Designing a nanobody against an Aerococcus cysteine desulfurase

The target is a cysteine desulfurase from Aerococcus, possibly just one domain of it.

Target sequence: MAFKEKEQLKGSQKTYQVHPNCKAYTLRDYGFTSTKVGNYQIEIPIRPEFQASHYLLLKVQIDKSVDKLQMNVTNKTGLKAVNVYQNSDMADLAKRLEEILADLVENQVLAINED

Starting nanobody: AVQLQASGGGFVQPGGSLRLSCAASGFTFSSYPMGWFRQAPGKEREFVSAISPSGGNKYYADSVKGRFTISRDNSKNTVYLQMNSLRAEDTATYYCARNKSRNIFALLAGEEDLVWGQGTQVTVSS

Backbone model:
């Protein structure tokens, strides 16, 4: 798994990086947990409705230096990558993903590269 | 200690309106998303509405969209729920809640990560 300075989700035209003001406490306050090797991770359900049993996962990992990231969207089990933008049947999920990414930006976890 | 106090409930006829308030103390209110939940007798608590720390993003359960409006006043450490066009099925105890984290979408994770206040009763009946 390779951490990058800039990350782009499959099918998206937006590129993200770790926010310049992001610190370890920013990640903990947002809800990230530590991995065994000291990196930070969060898995955020992408639900068409709150509490829906059908959902995808946004996985965000940030390295222990709070500098580089990796992101992907997967199915519920985390094993299969999903392009949420590929199919119009997933438009509600794509909209929710954009809202989640905007919340990460608002909380200074992520920053958009050239919005 | 975190304290959340919901108030403004009461008895109202169908089609009526109520405004709930939730006063918060013991934390930096403006840094956290806030939510409203309700629980009718014999039922699980259900999500009603949530609002981002700035108030810029608002979310509603489908059952209340167009009828309920969430708002907040960060200078007063208070979150509000304006409830219009009330129906009998809106009868419940209403609770305000804070996430333990700043992630507004954590409200979808059920009971974990939430700090609950005391509720206020809303009864809609003719």
């Amino acid at each position: 798994m390779a951490f990058k300075e800039k990350e782009q989700l499959k099918g998206s035209q937006k590129t993200y990086q770790v926010h310049p003001n992001c610190k370890a406490y920013t990640l903990r306050d947002y809800g990230f947990t530590s991995t065994k090797v000291g990196n930070y991770q969060i898995e955020i359900p992408i639900r068409p409705e709150f509490q829906a049993s059908h959902y995808l996962l946004l996985k965000v990992q940030i390295d222990k230096s709070v500098d580089k990231l990796q992101m992907n969207v997967t199915n519920k089990t985390g094993l299969k990558a999903v392009n949420v933008y590929q199919n119009s049947d997933m438009a509600d999920l794509a909209k929710r993903l954009e809202e989640i990414l905007a919340d990460l930006v608002e909380n200074q976890v992520l920053a958009i590269n050239e919005d | 200690a975190v304290q959340l106090q919901a108030s403004g409930g009461g008895f109202v006829q169908p089609g009526g309106s109520l405004r709930l308030s939730c006063a918060a103390s013991g934390f930096t209110f403006s840094s956290y998303p806030m939510g409203w939940f309700r629980q009718a007798p014999g039922k699980e608590r259900e999500f009603v509405s949530a609002i981002s720390p700035s108030g810029g993003n608002k979310y509603y359960a489908d059952s209340v969209k167009g009828r309920f409006t969430i708002s907040r006043d960060n200078s007063k450490n208070t979150v509000y729920l304006q409830m219009n066009s009330l129906r009998a099925e809106d009868t419940a105890t209403y609770y305000c809640a804070r996430n333990k984290s700043r992630n507004i979408f954590a409200l979808l994770a059920g009971e974990e990560d939430l700090v609950w206040g005391q509720g206020t009763q809303v009864t809609v009946s003719s």

The site spans helices and a loop. The target's Asp29 and Tyr30 meet binder residues 101 to 103 in CDR3, and binder Phe105 rests against a target helix. The target's Glu106 takes hydrogen bonds from Ser54 and Asn57 in CDR2, while its loop residue Phe50 touches binder Phe47, Tyr59 and Leu108.

Every structure and outcome here comes from computation, with no affinity measured. Each round mutates the working design, meaning the best nanobody so far, and is judged against it.

Q: Do Arg102→Ile and Leu108→Lys leave binding intact?

A: No, they severely impair predicted binding. In CDR3, Arg102 lies against the target's Asp29 and Tyr30, and Leu108 against its Phe50. The variant cannot be placed reliably, but removing a positive charge near an acid and adding one beside an aromatic ring could both hurt.

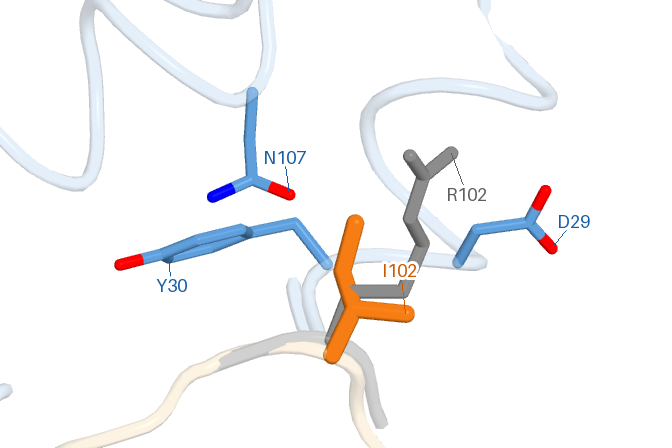
Arg102→Ile overlaid on the earlier pose near target Asp29 and Tyr30, with the old side chain gray, the new one orange and target residues blue. Throughout, dashed lines are the polar contacts of just the one model drawn; the text counts only contacts that most of the models share.

Q: Do Tyr59→Glu and Asn103→Ala weaken binding?

A: Yes, greatly, in the prediction, and no dependable pose emerges. Tyr59 in CDR2 offers its ring to the target's Phe50, and Asn103 hydrogen-bonds to the target's Tyr30. Glutamate probably suits the first job poorly, and alanine's side chain cannot do the second.

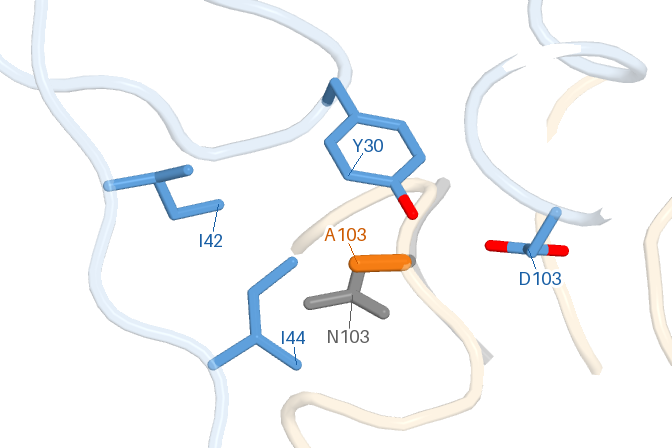
Asn103→Ala with target Tyr30, Ile42 and Ile44.

Q: Is it true that Ser54→Met and Leu108→Val would leave binding unaffected?

A: No, predicted binding drops sharply. Methionine lacks the hydroxyl that Ser54 offers the target's Glu106, and valine may be too short to reach the target's Phe50. Both are inferences, since the variant's placement is uncertain.

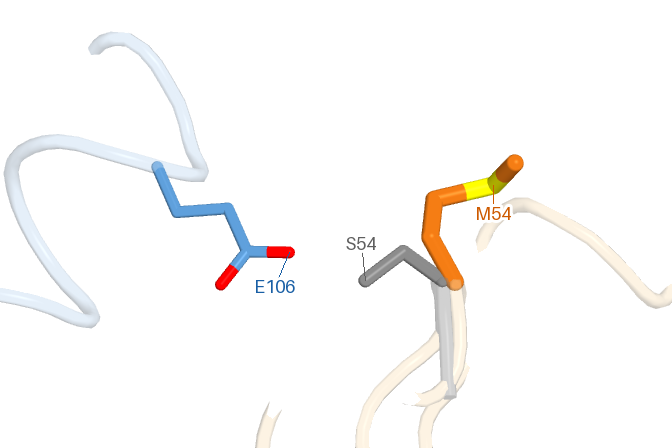
Ser54→Met overlaid on the earlier pose beside target Glu106.

Q: After Asn103→Arg and Asp113→Tyr, does the binder attach better?

A: No, it is predicted to attach far less well. Arg103 still touches the target's Tyr30 but now hydrogen-bonds to target Asn107, and CDR3 position 113, previously without a steady partner, reaches target Phe50. The binder shifts, gaining other contacts but losing the hydrogen bonds of Ser54, Ser101 and Arg102. The new contacts apparently cannot repay that loss.

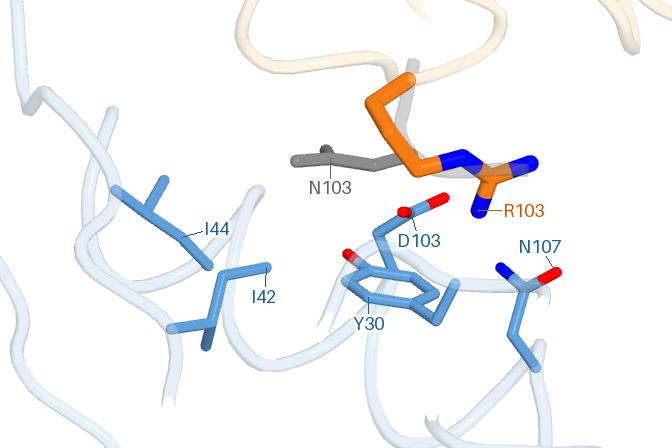
Asn103→Arg with target Tyr30, Asp103 and Asn107.

Q: What do Ser101→Arg and Arg102→Phe do to the strength of the complex?

A: They weaken the modelled complex greatly, leaving no trustworthy pose. Ser101 hydrogen-bonds to the backbone of target Tyr30, and Arg102 pairs backbones with target Asp29. A long side chain at 101 and a rigid ring at 102 may disturb this close approach.

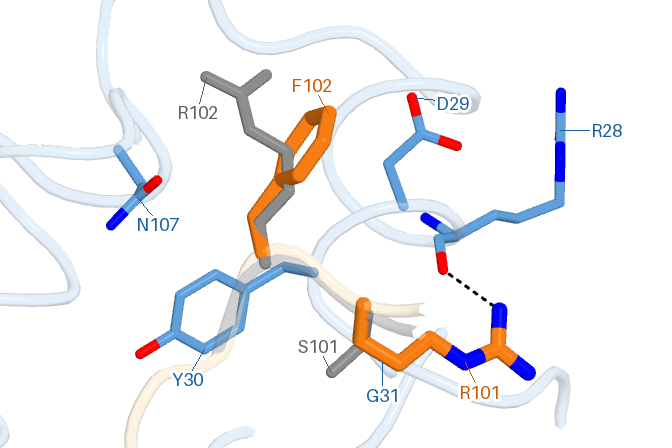
Ser101→Arg and Arg102→Phe with target Asp29, Tyr30 and Gly31.

Q: Do Tyr59→Lys and Arg102→Ser leave binding intact?

A: No, computed binding suffers badly. Position 59 trades packing against target Phe50 for a salt bridge to target Asp103, while Ser102 only grazes target Tyr30 and Gly31. The binder moves, and its Ser54 leaves the target's Glu106 for Asp29. The salt bridge seems a poor exchange for the original arrangement.

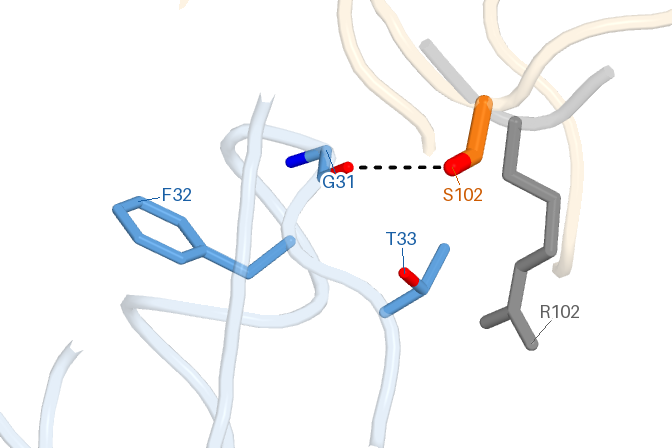
Arg102→Ser near target Gly31, Phe32 and Thr33, with the old binder overlaid on the new pose.

Q: Do Tyr59→His and Asn103→Phe weaken binding?

A: Yes, the predicted loss is large. Histidine offers target Phe50 a smaller, more polar ring, and phenylalanine cannot reproduce the side-chain hydrogen bond to target Tyr30. Either could matter, but there is no reliable structure to consult.

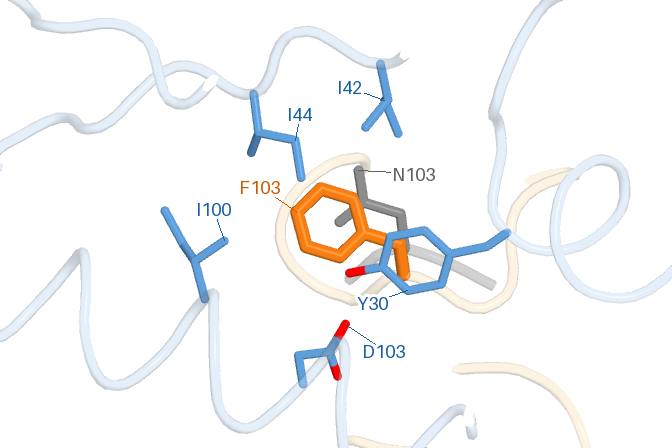
Asn103→Phe overlaid on the earlier pose near target Tyr30, Ile42 and Ile44.

Q: Is it true that Asn103→Glu and Phe105→Lys would leave binding unaffected?

A: No, expected binding falls steeply, and the pose is unresolved. Phe105 lies against the target's Arg96, Glu99, Ile100 and Asp103, a surface that lysine probably covers less well than a flat ring. Glu103, replacing the amide beside target Tyr30, may also be repelled by target Asp103.

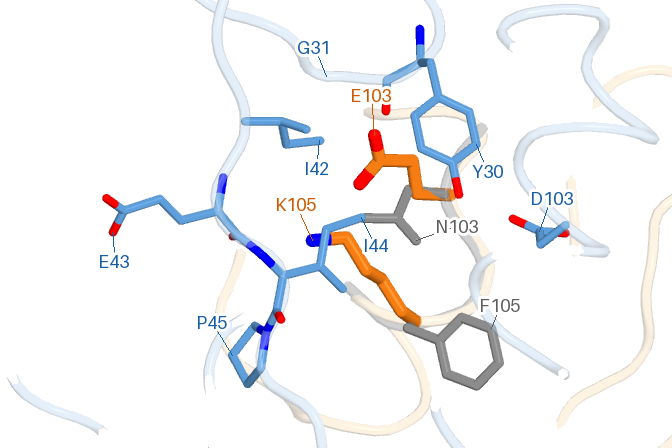
Asn103→Glu and Phe105→Lys overlaid on the earlier pose near target Tyr30, Ile44 and Asp103.

Q: After Ser31→Thr and Ser101→His, does the binder attach better?

A: Yes, it is predicted to attach better, and both mutations enter the working design. Position 101 exchanges its hydrogen bond to the target backbone for packing across target Asp29, Tyr30 and Gly31. Position 31 in CDR1 makes no lasting contact before or after, so the histidine ring is a plausible explanation, though neither mutation is tested alone.

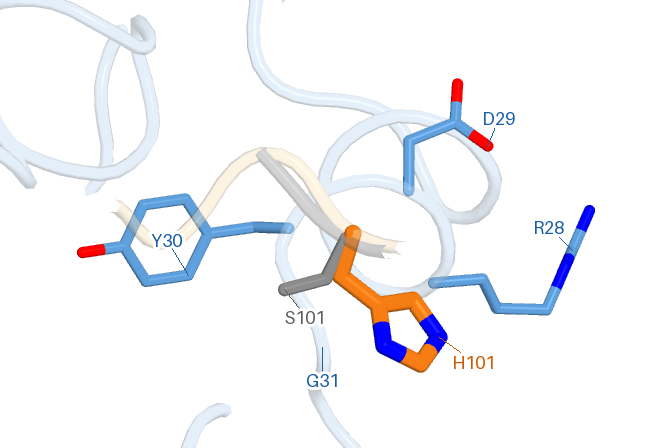
Ser101→His with target Asp29, Tyr30 and Gly31.

Q: What do Pro53→Thr and Ala109→Tyr do to the strength of the complex?

A: They strengthen the modelled complex, and both are carried forward. In CDR2, Pro53 hardly reaches target Glu106, whereas threonine bonds to it through both its hydroxyl and a backbone NH, which proline lacks. In CDR3, Ala109 only brushes target Arg47, while tyrosine lies against the target's Pro45, Arg47 and Phe50 and hydrogen-bonds to the Pro45 backbone. Either or both may supply the gain.

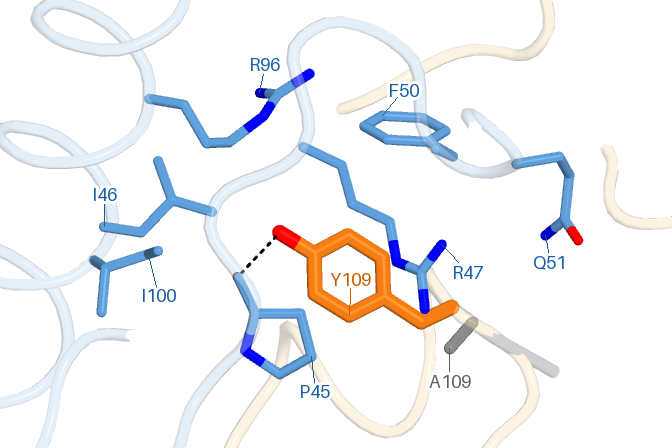
Ala109→Tyr with target Pro45, Arg47 and Phe50.

Q: Do Ser52→Asn and Tyr59→Ser leave binding intact?

A: No, they heavily impair predicted binding. Asn52 turns a marginal CDR2 contact with target Glu106 into a hydrogen bond, but Ser59 loses hold of target Phe50. CDR3 contacts also rearrange, with Arg102 coming off target Tyr30. Another bond to Glu106 seems unable to replace the aromatic packing.

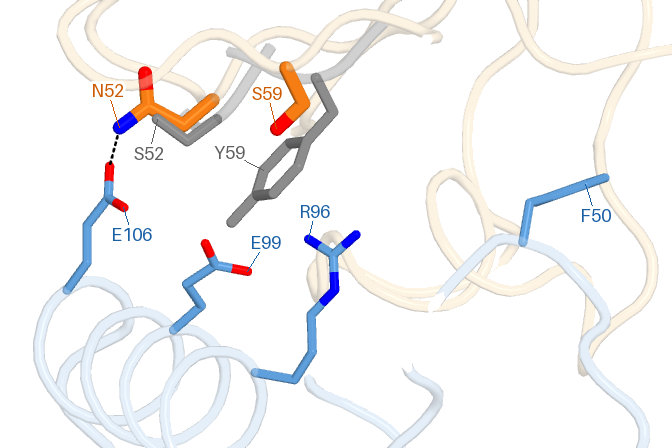
Ser52→Asn and Tyr59→Ser with target Phe50 and Glu106.

Q: Do Asn103→Leu and Tyr109→Ala weaken binding?

A: Yes, by a wide computed margin. Leu103 keeps the backbone hydrogen bond that Asn103 now makes to target Tyr30 and adds contact with target Ile44, but Ala109 gives up the tyrosine's contacts. That loss is the visible suspect, and the contacts reveal no cost from leucine.

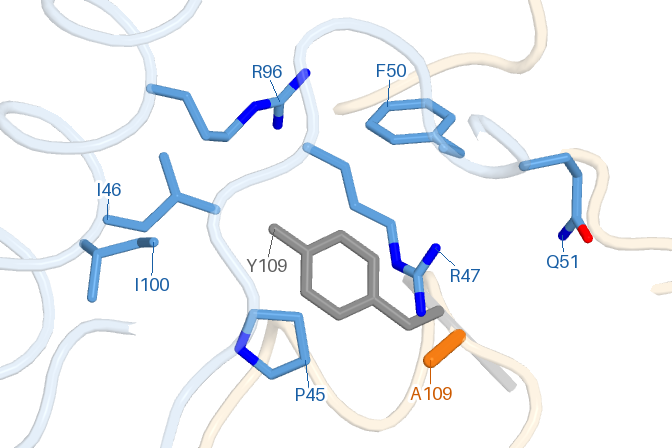
Tyr109→Ala with target Pro45, Arg47 and Phe50.

Q: Is it true that Tyr109→Ile and Glu111→Arg would leave binding unaffected?

A: No, predicted binding drops. Isoleucine merely skims target Pro45, so hydrophobicity alone seems no substitute for tyrosine's reach and hydroxyl. Reversing the charge at 111 in CDR3 removes a salt bridge to target Arg47, and binder Asp62 ends up near the like-charged target Glu49.

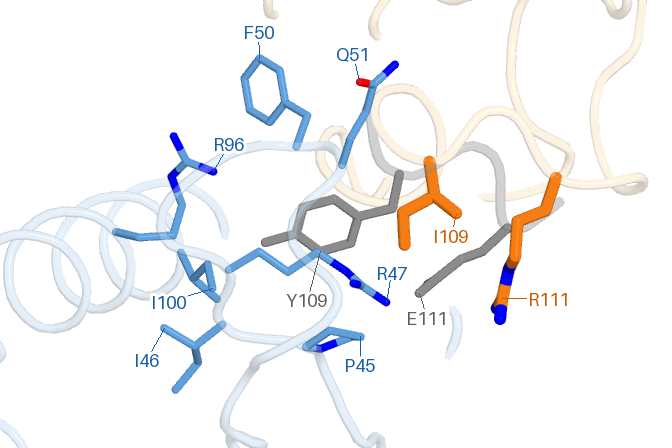
Tyr109→Ile and Glu111→Arg with target Pro45, Arg47 and Phe50.

Q: After Ile104→Lys and Leu108→Ile, does the binder attach better?

A: No, it is expected to attach much less well, with no convincing pose. Ile104 in CDR3 rests on target Asp103 and bonds to it through the backbone, a fit lysine might upset despite its complementary charge. Isoleucine at 108 branches closer to the backbone than leucine and may meet target Phe50 awkwardly.

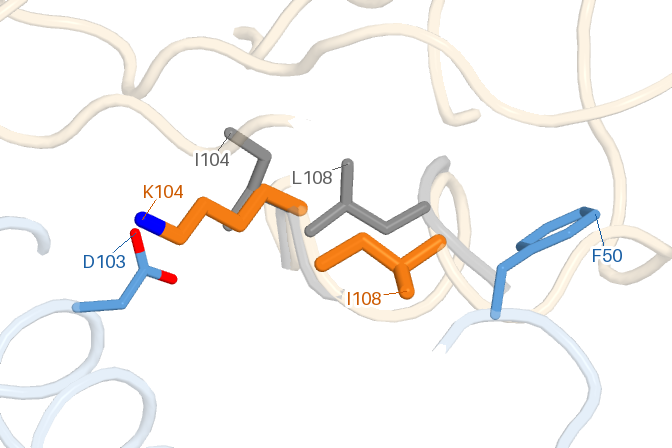
Ile104→Lys and Leu108→Ile with target Phe50 and Asp103.

Q: What do His101→Ser and Tyr109→Ala do to the strength of the complex?

A: They weaken it in the prediction. Ser101 recovers its bond to the backbone of target Tyr30, and the backbone of Ala109 bonds to target Gln51, but both rings' packing disappears, along with Asn103's backbone bond to Tyr30. The drop is milder than when Tyr109→Ala accompanies Asn103→Leu, hinting that the leucine carries its own cost.

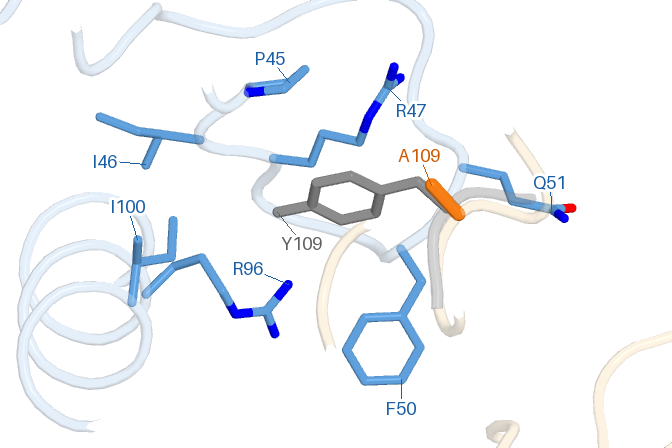
Tyr109→Ala with target Pro45, Phe50 and Gln51.

The best design overall carries Ser31→Thr, Pro53→Thr, Ser101→His and Ala109→Tyr. It is predicted to bind far better than the starting nanobody, and its interface is modelled with confidence.

Final sequence: AVQLQASGGGFVQPGGSLRLSCAASGFTFSTYPMGWFRQAPGKEREFVSAISTSGGNKYYADSVKGRFTISRDNSKNTVYLQMNSLRAEDTATYYCARNKHRNIFALLYGEEDLVWGQGTQVTVSS

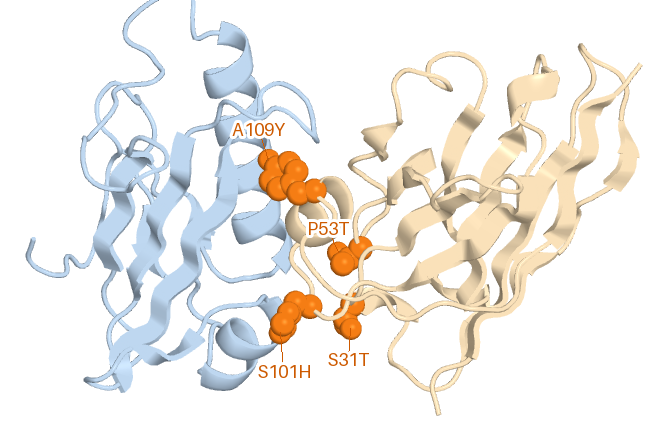
The whole final complex, with the target pale blue, the binder pale orange and side chains that differ from the start as orange spheres.

So what does this target want? Because the mutations come in pairs, preferences at single positions remain inferences. The predictions favor rings that cover its surface: binder His101 over target Asp29 to Gly31, binder Phe105 on the helix around target Ile100, and binder Tyr109 against target Pro45, Arg47 and Phe50. They also favor keeping the binder's aromatic Tyr59 and aliphatic Leu108, which surround Phe50 together with framework Phe47.

Among polar contacts, they favor small hydrogen-bond donors, the binder's Thr53, Ser54 and Asn57, around target Glu106. Binder Arg102 and Glu111 supply opposite charges to target Asp29 and Arg47, while the backbones of binder Arg102, Asn103 and Ile104 fasten CDR3 to the target.

The predictions argue against shrinking the rings, putting charges at the hydrophobic positions, or replacing the binder's Tyr59, Arg102, Asn103 or Leu108, since every variant altering one of those four fares far worse. They favor adding contacts while the existing pose stays in place.